The target was an N-acetylmuramoyl-L-alanine amidase from Alphaproteobacteria, a type of enzyme that cleaves cell-wall peptidoglycan. Its site consisted mostly of loops, with charged side chains interspersed among nonpolar patches.

Target sequence: MQFNTSYASSNYNDRPCDITHIVLHYTDLPTAADSIAILCDVKRQVSAHYLIDYDGSIYNLVPDEKRAWHAGVSTWQGRDNVNDYSIGIEIQNKGTLVTPVEPYAIEQMNALVKLLKYLTMLHNIQPHNIIGHSDVAPGRKIDPGEHFDWHWLKEKGFGKCLI

Starting 88-residue minibinder: MKKKALKRLEGYIEALERLMRKYKSGDIEDYDAERFYLQLFFDFERLFSKIKKISDPEVKEKANELAKTFEKYFKEFEKLIKKRKKKQ

A model of the two together, with the target as the first chain:
């Protein structure tokens, strides 16, 4: 698996436990450059492990074994502090900046599936433990948004139980 | 869109209140609490800024009320963090 490692965030620390989950985000920003600038800015105190650009290029910003700061105040199935046990993947998308919403490019979705295959095998992550930021921070967070095709992802073998 | 955005602002206020309660009770590491309240601030301010660009005066007024509430809790939390750091 080839990643762009030209940018590294210092916004991380040690994990207190094993990696068991993956959280999907959208950037809500115009470009990958804008997103990387924020995710690597020490004053912003946010980060993610991976960023998938519009063309499907994958940046690795934080080592998997380090705790990135992507989920914020969060709870999943009664367990707080989702950053402790999850990998954060940002998908470059304008999100709420445009109306109507901009769809995710097929190149991004295909890159996501390749990344998920890699990470779930490497860390023994159950495929159903791939969830959205909106799942762990409901009310305040809405990403990866209604335009993210969870059904398509499920057919590829990944993702939360669909209601 | 306008009602969903206001509800999101309320969600940030609720998250800040919950975080402050955990901080007071010691149910969260100081390191994490000190970063999360800043993250909530930046996210709240960004969402608030987007809502203010909407021309609907009723939405703007409600957003301003929520912003005052958020600021009250944020200043209270900031005071608690400064107090605890002085004892360390």
């Amino acid at each position: 698996m080839q990643f762009n490692t030209s940018y590294a965030s210092s916004n991380y620390n040690d994990r207190p436990c094993d990696i068991t989950h993956i959280v999907l985000h959208y950037t809500d920003l115009p470009t990958a450059a804008d997103s990387i600038a924020i995710l690597c800015d020490v004053k912003r105190q946010v980060s993610a492990h991976y960023l998938i650009d519009y063309d499907g290029s994958i940046y690795n910003l934080v080592p998997d074994e380090k705790r990135a700061w992507h989920a914020g105040v969060s709870t999943w199935q009664g367990r707080d502090n989702v950053n402790d046990y999850s990998i954060g993947i940002e998908i470059q998308n304008k999100g709420t900046l445009v109306t109507p919403v901009e769809p995710y490019a097929i190149e991004q979705m295909n890159a996501l599936v390749k990344l998920l295959k890699y990470l779930t095998m490497l860390h023994n992550i159950q495929p159903h433990n791939i969830i959205g930021h909106s799942d762990v921070a409901p009310g305040r967070k809405i990403d990866p948004g209604e335009h993210f095709d969870w059904h398509w992802l499920k057919e590829k073998g990944f993702g939360k139980c669909l209601i | 869109m306008k009602k969903k955005a206001l509800k999101r602002l309320e969600g940030y206020i609720e998250a800040l209140e919950r975080l402050m309660r955990k901080y007071k009770s010691g149910d969260i590491e100081d390191y994490d609490a000190e970063r999360f309240y800043l993250q909530l601030f930046f996210d709240f301010e960004r969402l608030f800024s987007k809502i203010k660009k909407i021309s609907d005066p009723e939405v703007k007024e409600k957003a301003n009320e929520l912003a005052k509430t958020f600021e009250k809790y944020f200043k209270e939390f900031e005071k608690l963090i400064k107090k605890r750091k002085k004892k360390q």

The binder initially met the site with two helices. Helix 1 touched target V73, D80, R140 and I142, while helix 2 ran from target R67 and W69 past Q45 to K141 and D28. All structures were computed, and every verdict on binding came from a predicted score for the interface rather than a measurement.

## Mutant 1: I28H

I28H scored about level with the starting design, which remained the incumbent, or best design so far. Both side chains at this binder loop position only grazed target N81, and small contact changes elsewhere had no evident net effect.

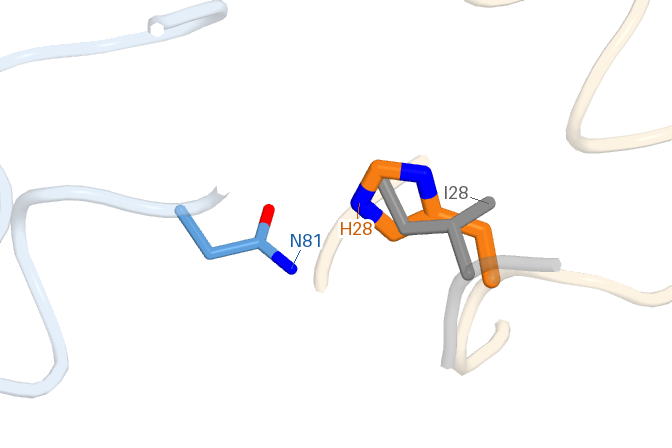
I28H beside target N81, with the old side chain gray, the new one orange and target residues blue. Only one of the repeated predictions is pictured each time, with dashes for its possible hydrogen bonds; only those that persist from model to model count as bonds in the text.

## Mutant 2: F36H and D43E

Together, F36H and D43E in helix 2 were far inferior by the score. Histidine still lay against target G72 and V73, and glutamate kept the salt bridge to target K141 while adding one to R140. However, the pose shifted, and binder R35 lost its hydrogen bond to target Q45. The more polar ring, the longer acid or both could have been responsible.

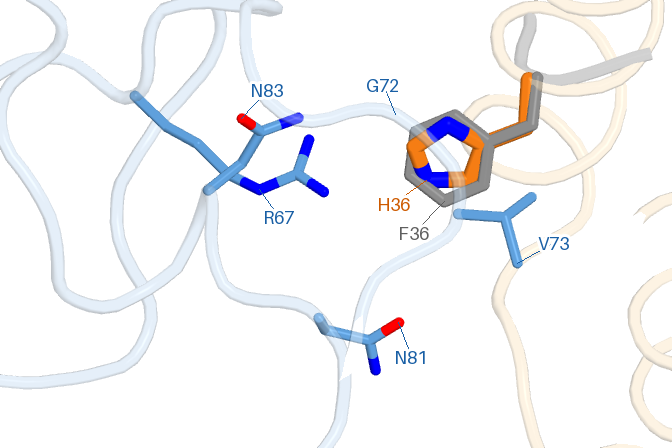
F36H with target R67, G72, V73, N81 and N83.

## Mutant 3: D43G

D43G made the design much less likely to bind, by the model. Glycine gave up the salt bridge to target K141 and made no lasting contact. Losing that charge pair probably mattered, although glycine may also have destabilized helix 2.

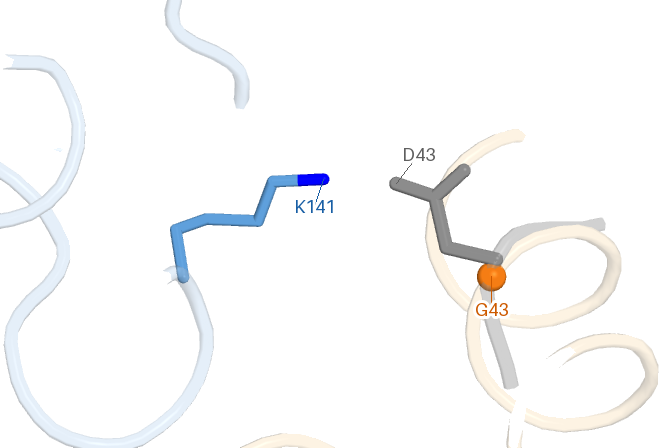
D43G with target K141.

## Mutant 4: A15Q

By the score, A15Q in helix 1 was far inferior. Alanine had only brushed target V73 and R140, whereas glutamine pressed against R140, which also gained a salt bridge from binder D43. These added contacts did not explain the decline.

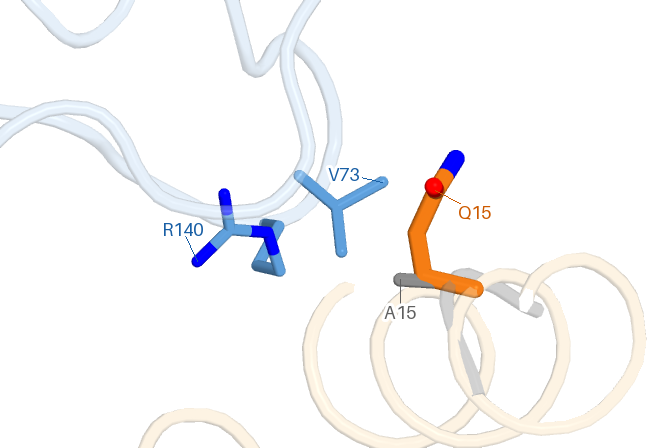
A15Q near target V73 and R140.

## Mutant 5: R35Q

R35Q was superior by the score and became the incumbent. This helix 2 position kept its packing against target W69 but lost its hydrogen bond and packing with Q45. Farther along, binder R46 gained contact with target L29, and binder K50 a hydrogen bond to the target D28 backbone. Removing a positive charge near target R67 may have helped.

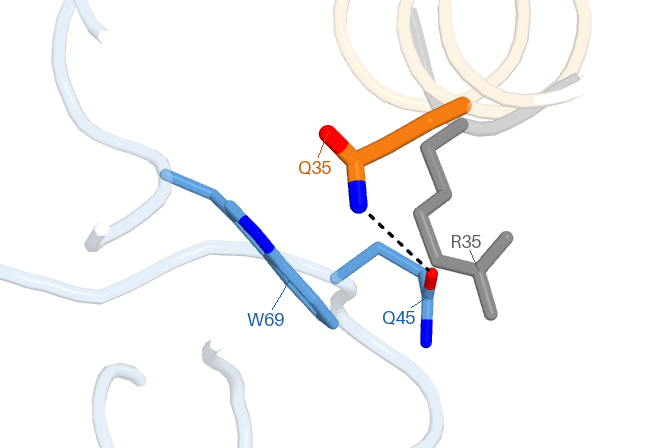
R35Q with target Q45 and W69.

## Mutant 6: F42Y

Adding F42Y left the design less likely to bind than the new incumbent, by the model. Both rings reached from helix 2 to rest on target R44, so the contacts offered no reason for the hydroxyl's cost.

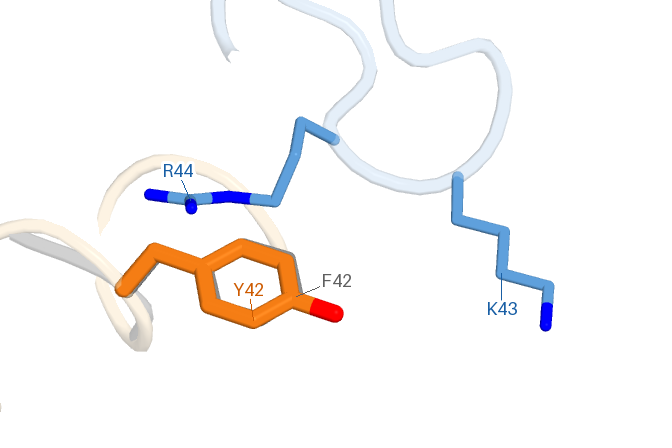
F42Y beside target K43 and R44.

## Mutant 7: F36I and F42Y

The combination of F36I and F42Y was far inferior by the score. The binder adopted a different pose, in which its residue 36 left target G72 and V73 for K117, Y118 and M121, and its residue 42 lost target R44. Since F42Y alone had cost less, the branched isoleucine probably added to the damage.

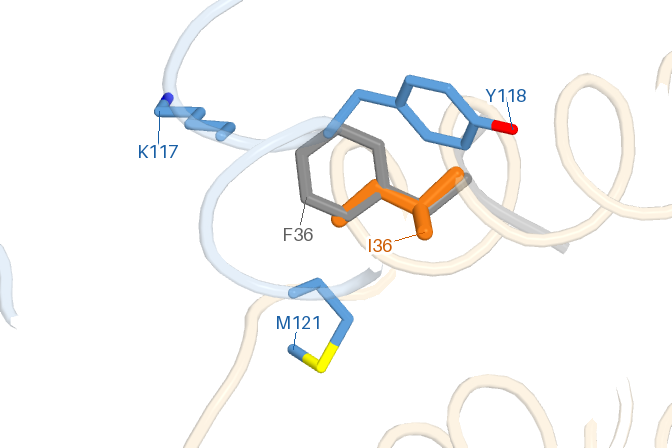
F36I with target K117, Y118 and M121, the old binder overlaid on the new pose.

## Mutant 8: Q35S and K50H

With Q35S and K50H in helix 2, binding was much less likely, by the model. Serine exchanged packing on target W69 for hydrogen bonding with Q45. Histidine stayed against target L97 but lost lysine's salt bridge and hydrogen bond to D28, as might be expected of a shorter, mostly neutral side chain. The two effects could not be separated.

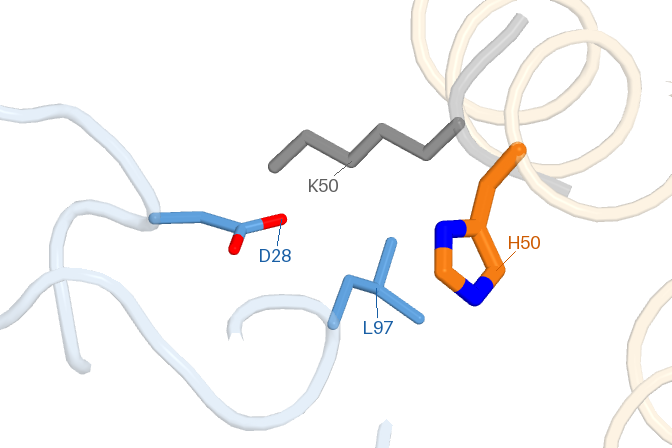
K50H with target D28 and L97.

## Mutant 9: G11A and R46Y

G11A with R46Y was more likely to bind, by the model, and both edits joined R35Q in the incumbent. In helix 1, alanine settled against target G139 and R140, where glycine had scarcely reached R140. In helix 2, tyrosine kept arginine's hydrogen bond to the target D28 backbone and its contact with L29, added packing on D28, and removed a positive charge near target R44. Closer fit, a steadier helix and less repulsion were all plausible causes, but neither edit was tested alone.

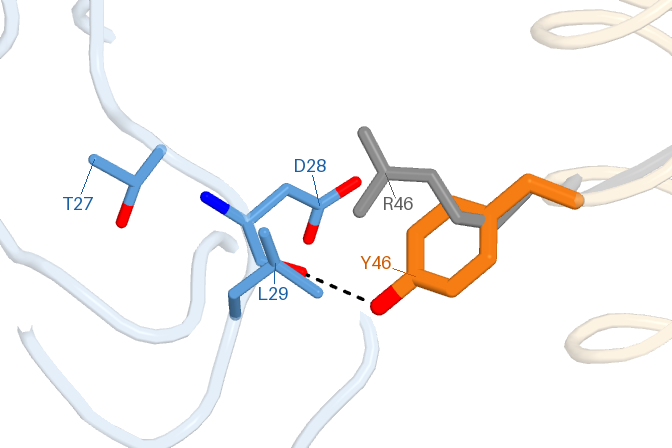
R46Y with target T27, D28 and L29.

## Mutant 10: Q39A

Q39A proved far inferior to this incumbent by the score. From the middle of helix 2, glutamine had hydrogen-bonded to the target Q45 backbone and leaned on V46. Alanine hardly reached either, suggesting that the position needed length and a polar tip.

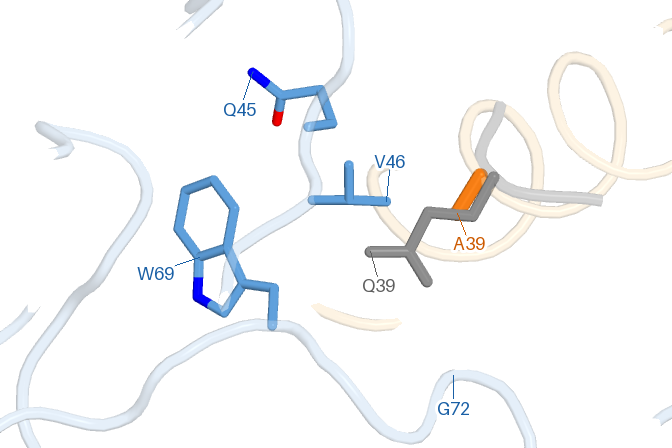
Q39A with target Q45, V46, W69 and G72.

## Mutant 11: Y12A

The model rated Y12A less likely to bind. Removing this helix 1 ring left only a glancing contact with target R140, and binder K50 lost its salt bridge to target D28. A new bridge from binder D43 to target R140 apparently did not compensate.

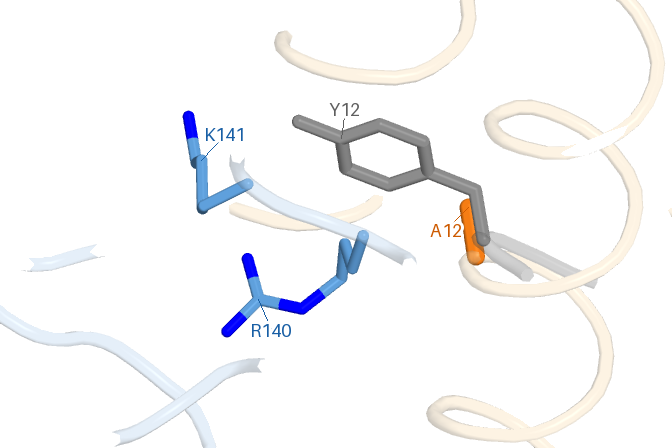
Y12A near target R140 and K141.

## Mutant 12: Y31D and I54V

Pairing Y31D with I54V, at opposite ends of helix 2, gave a far inferior score. Tyrosine had skimmed target N13, R67 and W69, and isoleucine had rested on target L97; neither smaller replacement held a contact. Lost coverage at either edge could have accounted for the drop.

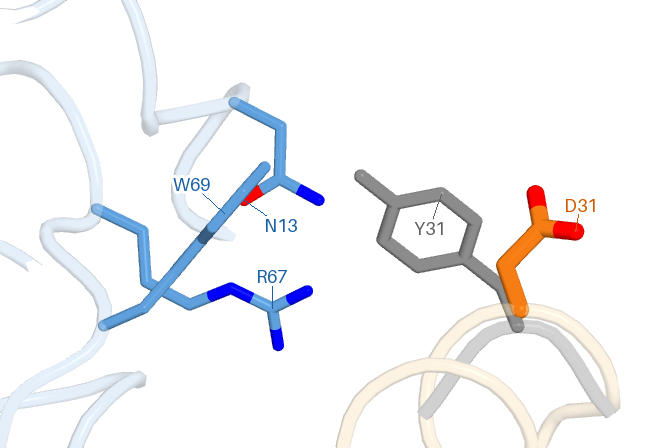
Y31D with target N13, R67 and W69.

## Mutant 13: A15D and L38T

A15D with L38T was about as likely to bind as the incumbent, by the model, and was not kept. Aspartate turned alanine's faint contact with target R140 into a salt bridge and packed against both R140 and V73. In helix 2, threonine met target Q45 more fully than leucine had. The extra contacts brought no clear benefit.

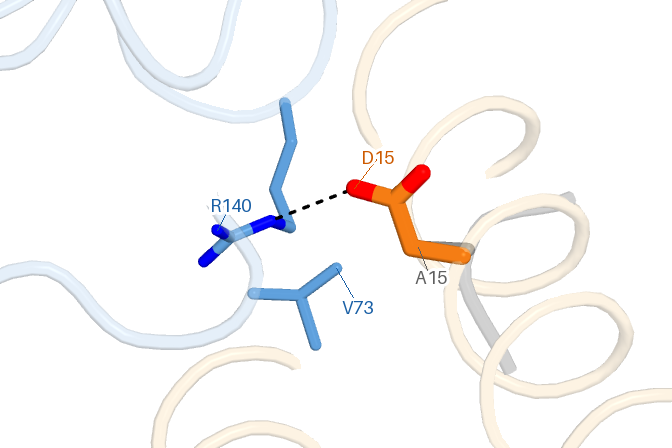
A15D with target V73 and R140.

## Mutant 14: A15D and K86A

Combining A15D with K86A left the score essentially unchanged, and the incumbent stood. Aspartate again paired with target R140, while binder position 86 in helix 3 made no stable target contact before or after. Its shorter length or complementary charge might explain why aspartate seemed tolerated where glutamine, in an earlier background, was not.

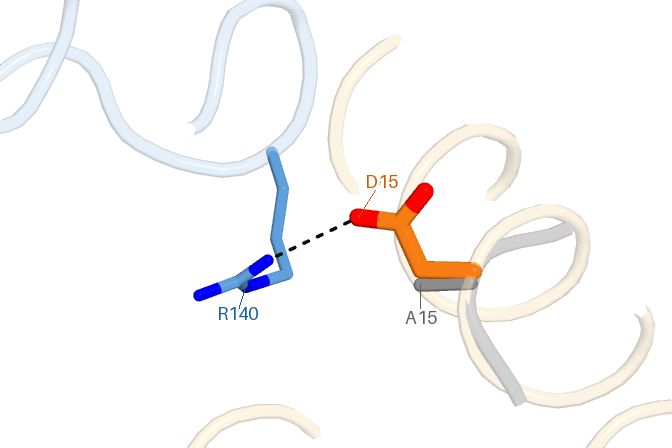
A15D beside target R140.

## Mutant 15: F36G

F36G was inferior by the score. Glycine lost the ring's packing on target G72 and V73, and the salt bridge between binder D32 and target R67 also disappeared. Phenylalanine probably covered this nonpolar patch and steadied the neighboring part of helix 2.

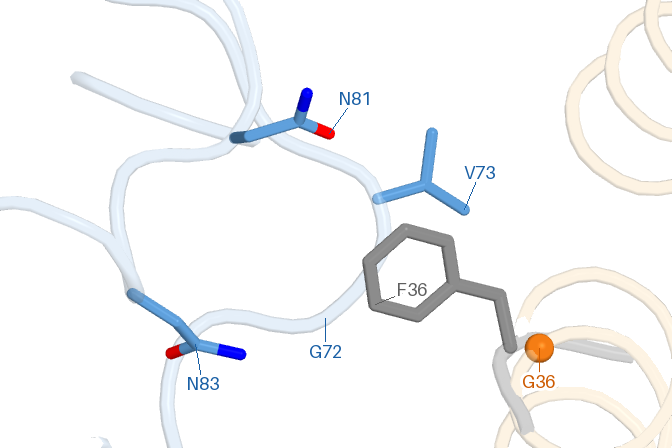
F36G with target G72, V73, N81 and N83.

## Mutant 16: Y12L

By the model, Y12L was much less likely to bind. Leucine still lay against target R140, but that arginine lost its backbone hydrogen bond from binder R8 and its packing with binder L40. As with Y12A, binder D43 gained a salt bridge and binder K50 lost one. Leucine cost more than alanine, so a poorly fitting shape may have been more disruptive than a gap.

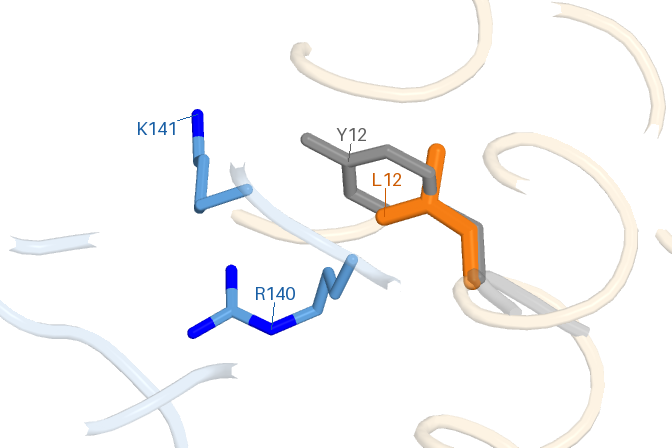
Y12L near target R140 and K141.

## Mutant 17: K4E

K4E made no appreciable difference to the score and was not retained. Neither side chain at this early helix 1 position engaged the target consistently, which probably explained why charge reversal was tolerated.

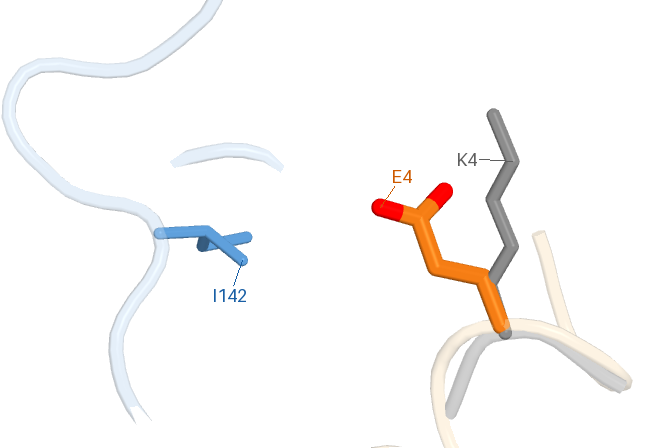
K4E with target I142.

## The resulting design

The best design overall was mutant 9, which carried G11A, R35Q and R46Y. It was superior to the start by the score, and its interface was predicted with confidence.

Final sequence: MKKKALKRLEAYIEALERLMRKYKSGDIEDYDAEQFYLQLFFDFEYLFSKIKKISDPEVKEKANELAKTFEKYFKEFEKLIKKRKKKQ

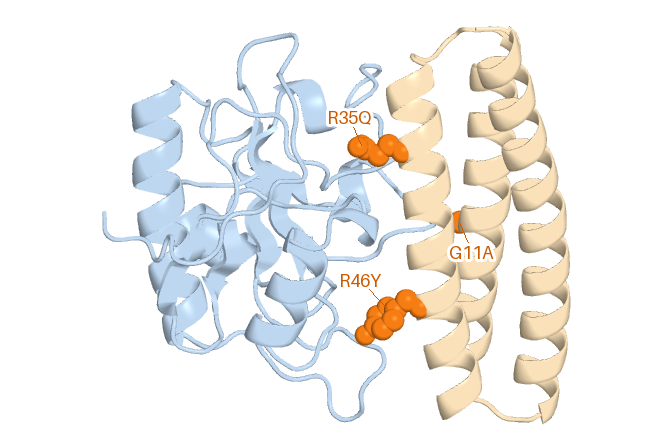
The final complex, with the target pale blue, the binder pale orange and side chains that differ from the start as orange spheres.

On binder helix 1, the predictions favored a close fit around target R140, with aromatic Y12, a hydrogen bond from R8 and small A11. On binder helix 2, single edits supported a neutral amide at 35 against target W69, phenylalanine at 36 over target G72 and V73, glutamine at 39 reaching the target Q45 backbone, phenylalanine at 42 on target R44, and aspartate at 43 opposite target K141. Binder Y46, K50 and I54 supplied a ring, a positive charge and nonpolar bulk around target D28, L29 and L97, although the evidence for them, as for binder A11, came only from paired edits.

The predictions disfavored stripping the side chains from binder positions 12, 36, 39 and 43, and placing leucine at 12, glutamine at 15 or tyrosine at 42. Extra contacts, even salt bridges, did not reliably improve the score, so the favored approach was to preserve the central side chains and match shape and charge around them.